The target is a bacterial RiboL-PSP-HEPN domain-containing protein, or possibly a single domain of it.

Target sequence: MSENDKFRELFQRYICLKRICENARERVSNPGDKYAQKIEIPLSGKKAVNRKREVAKYFDALYFKIDELFFLDIVAHFEQIVFNEINNASGQLKGIVKERYRKPAPFNKIVASFVKDEEDIYSLKNVYNLLENHIPKSLSEQLSAIIEHRNFIAHGGRIGKQSNNSVENTVTILSEILRRI

Starting minibinder sequence: MSSRERAREEAERLARLLRERGYDATAYVKDFPGSFELDDLDEQVGVVFASNDRKTLIIRATPSGTVIVNLGNKTVKAERLDEFLLNLLLDR

The two are predicted to dock like this:
Amino acid sequence: MSENDKFRELFQRYICLKRICENARERVSNPGDKYAQKIEIPLSGKKAVNRKREVAKYFDALYFKIDELFFLDIVAHFEQIVFNEINNASGQLKGIVKERYRKPAPFNKIVASFVKDEEDIYSLKNVYNLLENHIPKSLSEQLSAIIEHRNFIAHGGRIGKQSNNSVENTVTILSEILRRI
Amino acid sequence: MSSRERAREEAERLARLLRERGYDATAYVKDFPGSFELDDLDEQVGVVFASNDRKTLIIRATPSGTVIVNLGNKTVKAERLDEFLLNLLLDR
């Protein structure tokens, strides 16, 4: 499956799930709906006038969580693509160096040490540093914001910075960056 | 003119308006159609990413000119983003 096909698949799943949830919200908001009781939502059991507000509050929280999960999934896919490119480049280099600059033991260990991957080349910070000067400034700033938001979610808000980018915008930004590299 | 060409033309128009206002703006058309926020899964979508020292915004536009403008914590829908509405959204 191509990288664009995976982003398209993730986006289609996101849309599908959001639409299912909107339909469920409408049904649960109507106490006369015969399927409303099959959707187990923890409501306080308050008066009917408060039902729409309680349902809206629950679904707003649900939408927020769905957005977080799909955001992380989209970023993870982007990571996988870029890390695979880094890994391919590293593997090609290692192959060339090992074939061309052979040394007898024990001195072959020196050659191996020069081509060993550093752990930090597989990080979003390194991805940003690699890409920032090869894409337009507006895209690199959006990538930085996406990385900060991912760190914010992943670390419970202790590091990073919350972003206003929607799931749709994130897919759009990351897909455009990949098209350019 | 195809829908994709029309979407690109609309995104370029909006990017130019933003560049005139000092934004670094990039325009393109999404690789795959559809927008949940525009409630249209089949339409070509033009996109503008723009930033300056204080604001960052994202605009998505259909070939007909229907837009969604994301201004940080605020989203505005309009049938067309003309210079008057754009100035109002960016005003301050």

Every structure and binding outcome here is a computed prediction, and none has been measured.

## Trial 1: F32Y+G34K+R60Q

In a binder loop, F32 rests against the target's F7, R8, F11 and V171, while G34 grazes F11. R60, on binder strand 3, forms a salt bridge with target E168 and a hydrogen bond to N169.

Computed binding goes down from the starting design, which remains the incumbent. The variant cannot be placed reliably, so its contacts are unknown. Losing the salt bridge could contribute, but the edits cannot be separated.

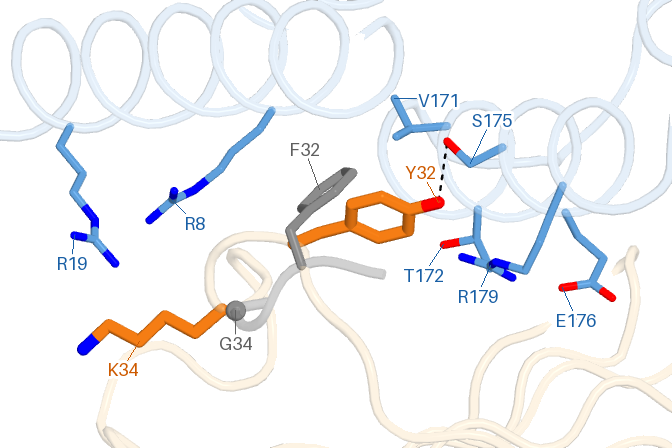
F32Y and G34K near target residues including R8, R19 and V171, with old side chains gray, new ones orange and target residues blue. Each close-up shows one of several predicted models, with close polar atoms joined by dashes; the text counts only contacts that most of the models share.

## Trial 2: F32N

This edit changes only the binder's F32, whose ring lies against target F7, R8, F11 and V171.

The swap is predicted to weaken binding, and again no trustworthy pose emerges. A small, polar asparagine probably cannot cover this largely hydrophobic patch as phenylalanine does.

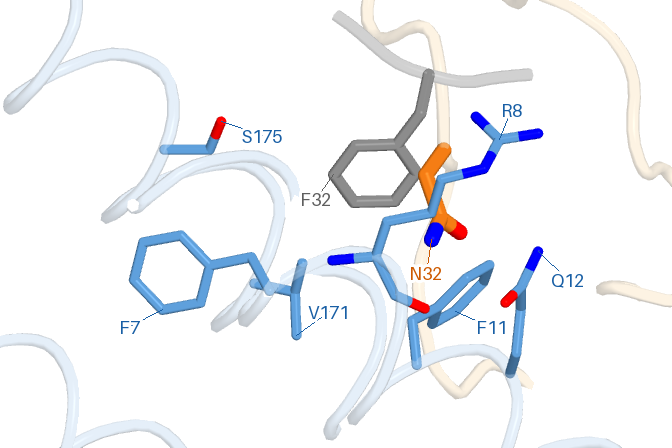
F32N laid onto the earlier design's pose, near target F7, R8, F11 and V171.

## Trial 3: L41I

The binder's loop residue L41 touches target I15 and R19. Isoleucine is the same size but branches closer to the backbone.

The variant ranks about level with the incumbent and is not kept. The pose shifts, I41 makes no consistent contact, and binder R60 loses its packing against target E168. These losses do not explain why the prediction holds steady.

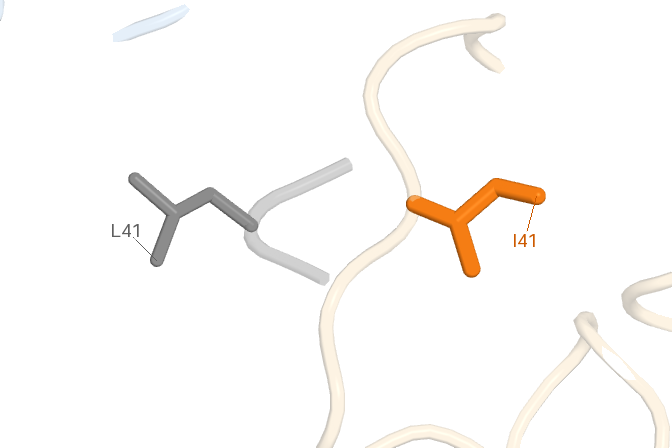
L41I with the old binder laid onto the new pose, and no target residue close enough to be drawn.

## Trial 4: F36Y

The ring of binder loop residue F36 leans on target I15 and K18, and its backbone hydrogen-bonds to E168. Tyrosine adds a hydroxyl.

Computed binding hardly moves, so the incumbent stays. The binder adopts a different pose, with Y36 against target F64 and its backbone bonded to N164. The tie therefore says little about how tyrosine suits the original site.

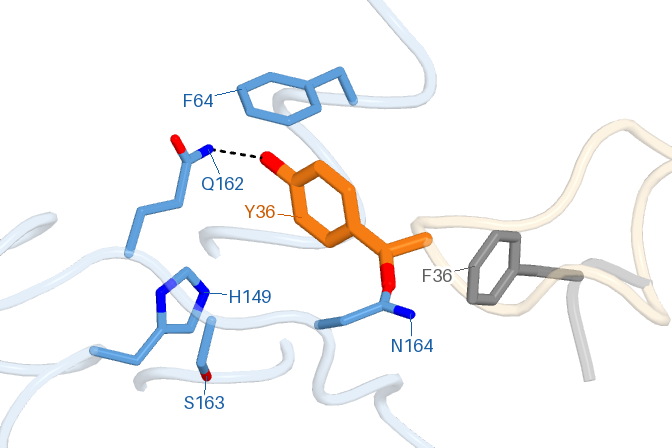
F36Y with the old binder laid onto the new pose, near target F64, H149 and N164.

## Trial 5: G34F

Binder G34, which only brushes target F11 from its loop, receives a large aromatic side chain.

This is expected to reduce affinity, and the model finds no dependable placement. The ring may crowd the interface, or the loop may need a backbone shape that glycine adopts most easily.

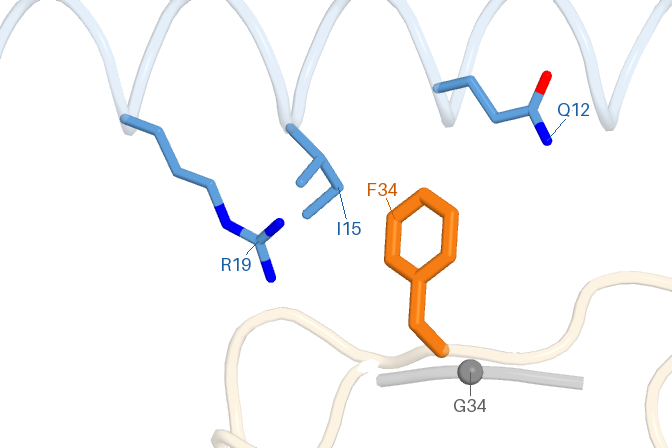
G34F near target Q12, I15 and R19.

## Trial 6: G34R

The same binder glycine, with its glancing contact to target F11, becomes a long, positively charged arginine.

The variant ranks lower, and its pose is also uncertain. Since aromatic and charged replacements fare alike, lack of room or loss of glycine's flexibility is a likelier cause than charge alone.

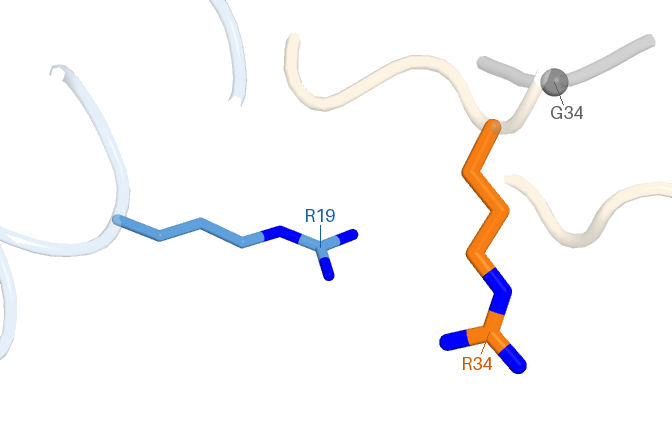
G34R near target R19.

## Trial 7: Y28F

Y28, on binder strand 1, lies against target E176. The edit removes only its hydroxyl.

Computed binding goes up sharply, and Y28F enters the incumbent. F28 touches target T172 as well as E176, and binder T26 gains contact with P136, although binder D31 now sits near the like-charged E176. The hydroxyl had no hydrogen bond to the target, and removing it plausibly lets the ring and its strand settle more closely against the helix.

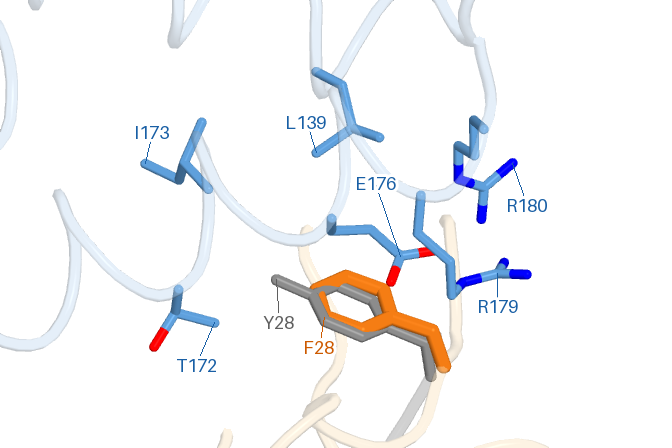
Y28F among target L139, T172, I173 and E176.

## Trial 8: T56K

On binder strand 3, T56 makes only slight contact with target Q142. Lysine brings length and a positive charge.

Expected affinity is essentially unchanged, and the edit is dropped. K56 skims target E141 without forming a salt bridge, which suggests that this position is peripheral.

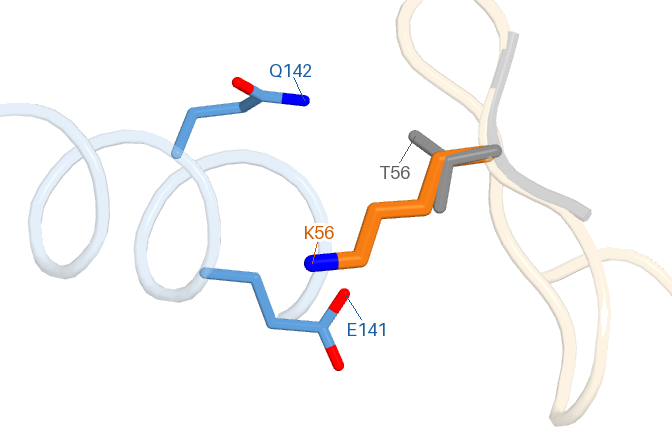
T56K beside target E141 and Q142.

## Trial 9: L41F+S51T+I58N

The binder's L41 reaches from its loop to target I15 and R19. S51, on strand 2, grazes target E141, and I58, on strand 3, rests on target N169.

Together the edits are predicted to strengthen binding, and all three are carried forward. F41 keeps the leucine's partners, while T51 fits against target K137, S138 and E141 and hydrogen-bonds to E141. N58 only brushes N169. Elsewhere, binder K30 gains a salt bridge to target E168, and binder D31 stops packing against target N4. Threonine's added methyl may help seat its hydroxyl, but no edit can be credited alone.

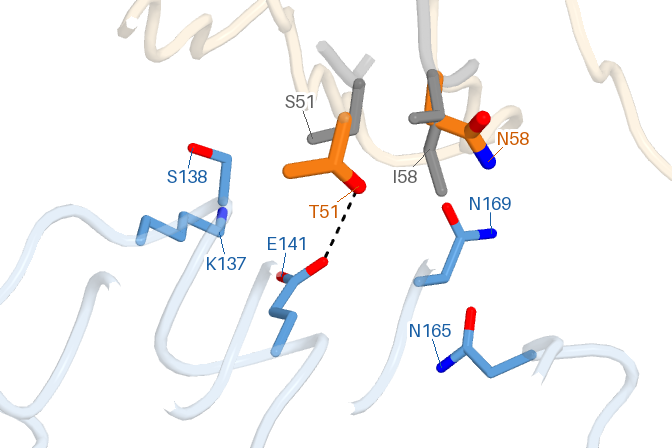
S51T and I58N near target K137, S138, E141, N165 and N169.

## Trial 10: T26Q

T26, on binder strand 1, nestles against target P136 and L139 and hydrogen-bonds to S138. Glutamine is also polar, but longer and unbranched near the backbone.

Computed binding falls steeply, so T26 stays. Q26 retains P136 and bonds to target R180, but loses L139 and S138. Binder N58 gains hydrogen bonds to target Q142 and N165. The new bonds apparently cannot replace the close fit of threonine, which offers a methyl and a hydroxyl at short range.

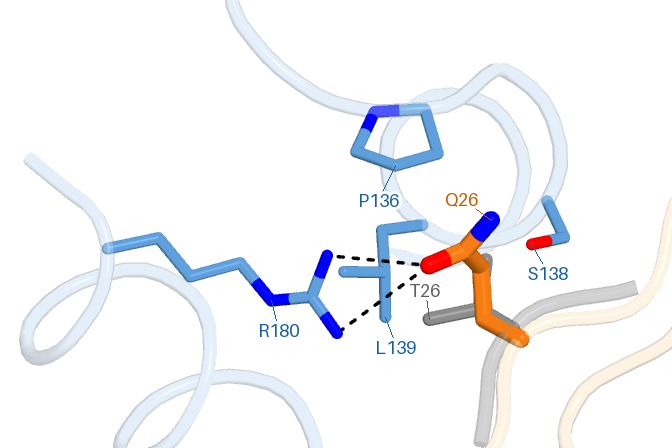
T26Q near target P136, S138, L139 and R180.

## Trial 11: T56K

Lysine is tried at binder position 56 in the updated incumbent, where the threonine still only grazes target Q142.

The two designs rank about equally, and T56 is retained. K56 lightly touches target E141 and Q142. A nearby opposite charge seems to offer little when no salt bridge forms.

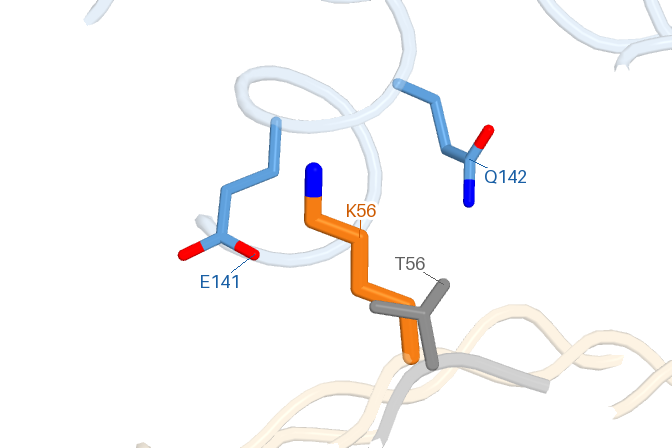
T56K in the updated design, beside target E141 and Q142.

## Trial 12: F36Y+V47I+R60W

Binder F36 contacts target K18 and bonds through its backbone to E168. V47, on strand 2, rests on target T172, and R60 holds its salt bridge to E168 and hydrogen bond to N169.

The combination is expected to reduce affinity and is set aside. Y36 touches target I15, hydrogen-bonds to E22 and keeps the backbone bond, while I47 stays on T172. W60 covers E168, N169 and T172 but makes neither of arginine's polar interactions, and binder K30 also loses its salt bridge. Leaving E168 without these positive partners is a plausible cost, though R60W is not tested alone.

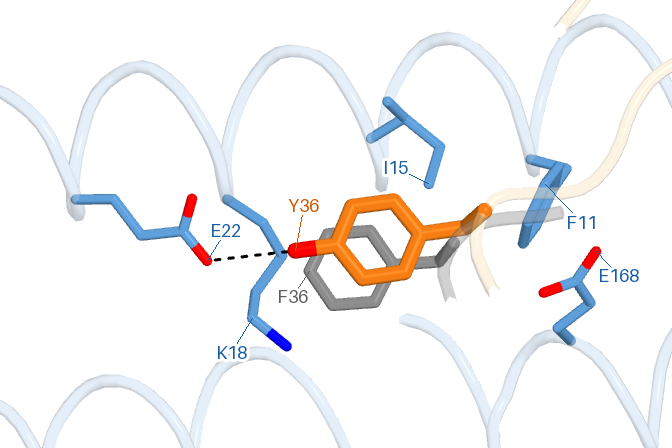
F36Y near target I15, K18, E22 and E168.

## Trial 13: F49V

On binder strand 2, F49 presses against target L139, Q142 and I173, with a backbone hydrogen bond to S138. Valine is much smaller and favors strands.

Computed binding goes up, and F49V joins the incumbent. V49 gives up I173 but keeps L139, Q142 and the backbone bond, and adds packing against S138. Binder N58 now rests on target N169, and binder N70 hydrogen-bonds to it. Removing the bulky ring may let the sheet approach the target more closely.

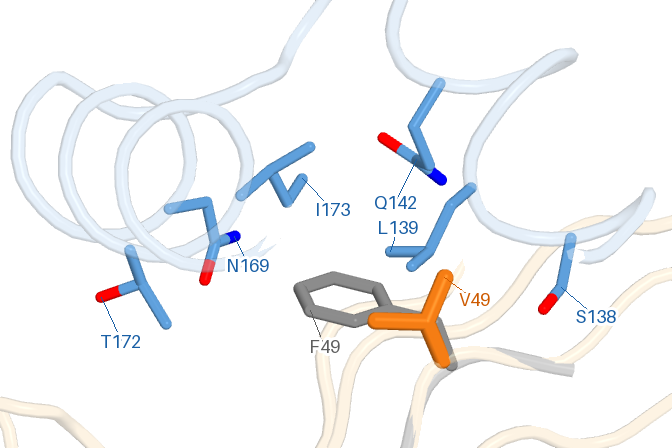
F49V near target S138, L139, Q142 and I173.

## Trial 14: F28L+F32M+V47T

Binder F28 touches target T172 and E176, F32 covers the F7, R8, F11 and V171 patch, and V47 sits on T172. The edits remove both rings and make position 47 polar.

The variant ranks far lower and is discarded. L28 adds target L139 and I173, and M32 keeps the same partners, but T47 only skims T172. Binder D24 and K30 gain contacts, while binder T26 leaves target P136 and binder E37 loses its backbone bond to target E168. Flat rings and a nonpolar valine may fit better than their replacements, but the contacts do not readily explain so large a drop.

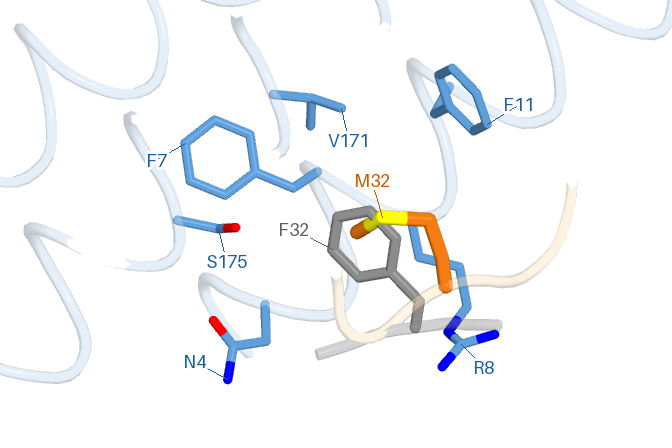
F32M near target F7, R8, F11 and V171.

## Trial 15: T66E

T66, on binder strand 4, has no lasting contact with the target. Glutamate adds a negative charge.

Predicted affinity stays about where it was, and the incumbent stands. E66 does not engage the target either, so the charge probably lies too far away to matter.

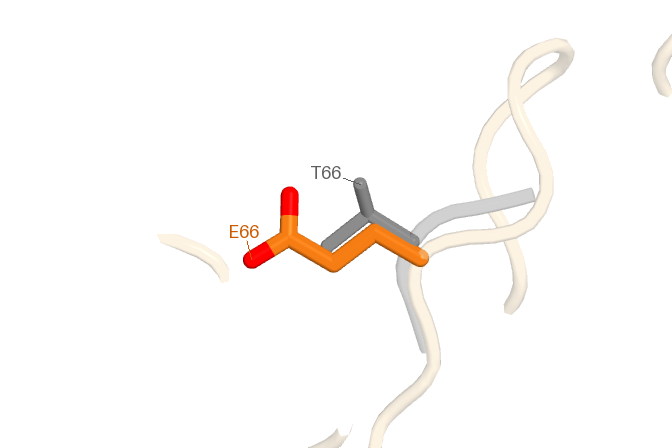
T66E, with no target residue close enough to be drawn.

## Trial 16: V45I

The binder's loop residue V45 makes no regular contact with the target. Isoleucine lengthens it by a carbon.

There is no appreciable change in computed binding, and V45 stays. I45 also remains clear of the target, so the extra hydrophobic surface presumably has nothing there to cover.

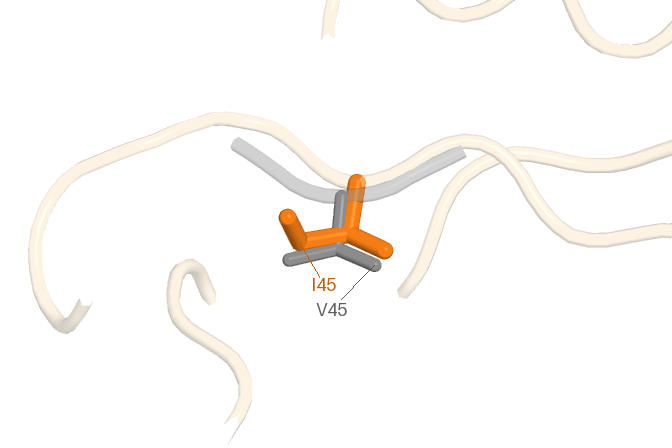
V45I, with no target residue near enough to appear.

## Trial 17: K30V+D31I+P33Q

In the binder's loop, K30 forms a salt bridge with target E168 and touches T172. D31 sits near the like-charged target E176, and P33 grazes target R8.

These edits are predicted to weaken binding and are not kept. V30 only brushes T172, and Q33 skims target F11. I31 removes the charge repulsion, contacts target N4 and S175, and bonds through its backbone to R8. However, binder F32 loses target F7 and R8, and binder T26 loses target L139. The missing salt bridge and a reshaped loop may outweigh the new contacts, including some made by binder E37 and N58, though no single edit can be blamed.

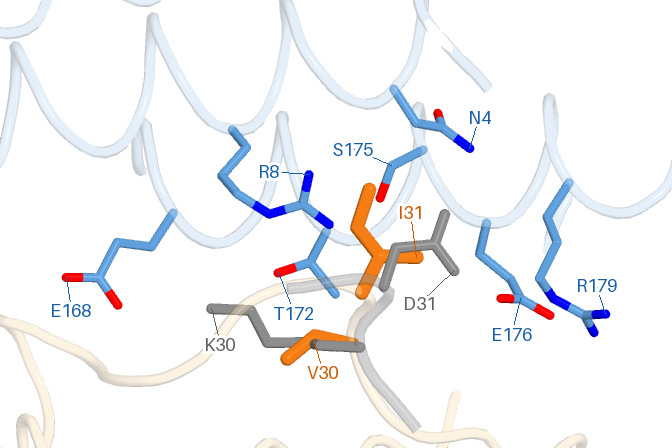
D31I and K30V near target N4, R8, E168, T172 and E176.

## What the predictions favor

The best design comes from trial 13 and carries Y28F+L41F+F49V+S51T+I58N. It ranks far higher than the start in predicted binding, with a confidently modelled interface.

Final sequence: MSSRERAREEAERLARLLRERGYDATAFVKDFPGSFELDDFDEQVGVVVATNDRKTLNIRATPSGTVIVNLGNKTVKAERLDEFLLNLLLDR

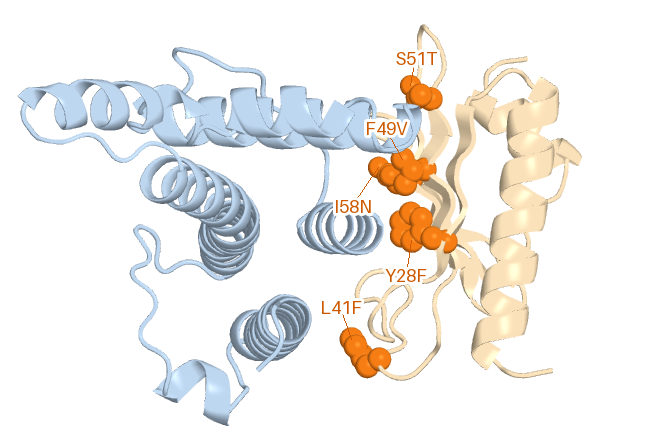
The final complex, with the target pale blue, the binder pale orange and side chains that differ from the start as orange spheres.

Along the binder's strands, the predictions favor a close fit over bulk. The clearest preferences are phenylalanine at 28 against target T172 and E176, a compact threonine at 26 against P136, S138 and L139, and a small valine at 49 beside L139. Binder V47 rests on target T172, T51 meets S138 and E141, and N58 hydrogen-bonds to N165, but these positions were only edited in combinations.

In the loop, the favored design has phenylalanine at 32 over target F7, R8, F11 and V171, next to a glycine at 34. Binder F36 and F41 cover target I15, K18 and R19, although the need for those exact side chains is less certain. Target E168 receives salt bridges from binder K30 and R60 and hydrogen bonds from S35 and the loop backbone. Every variant that replaces either positive residue ranks lower, always with other edits present.

The predictions argue against a ring hydroxyl at binder position 28, a long glutamine at 26, a bulky ring at 49, a small polar residue at 32 and large side chains at 34. The edits tried at 45, 56 and 66, which have little or no contact with the target, leave computed binding essentially unchanged.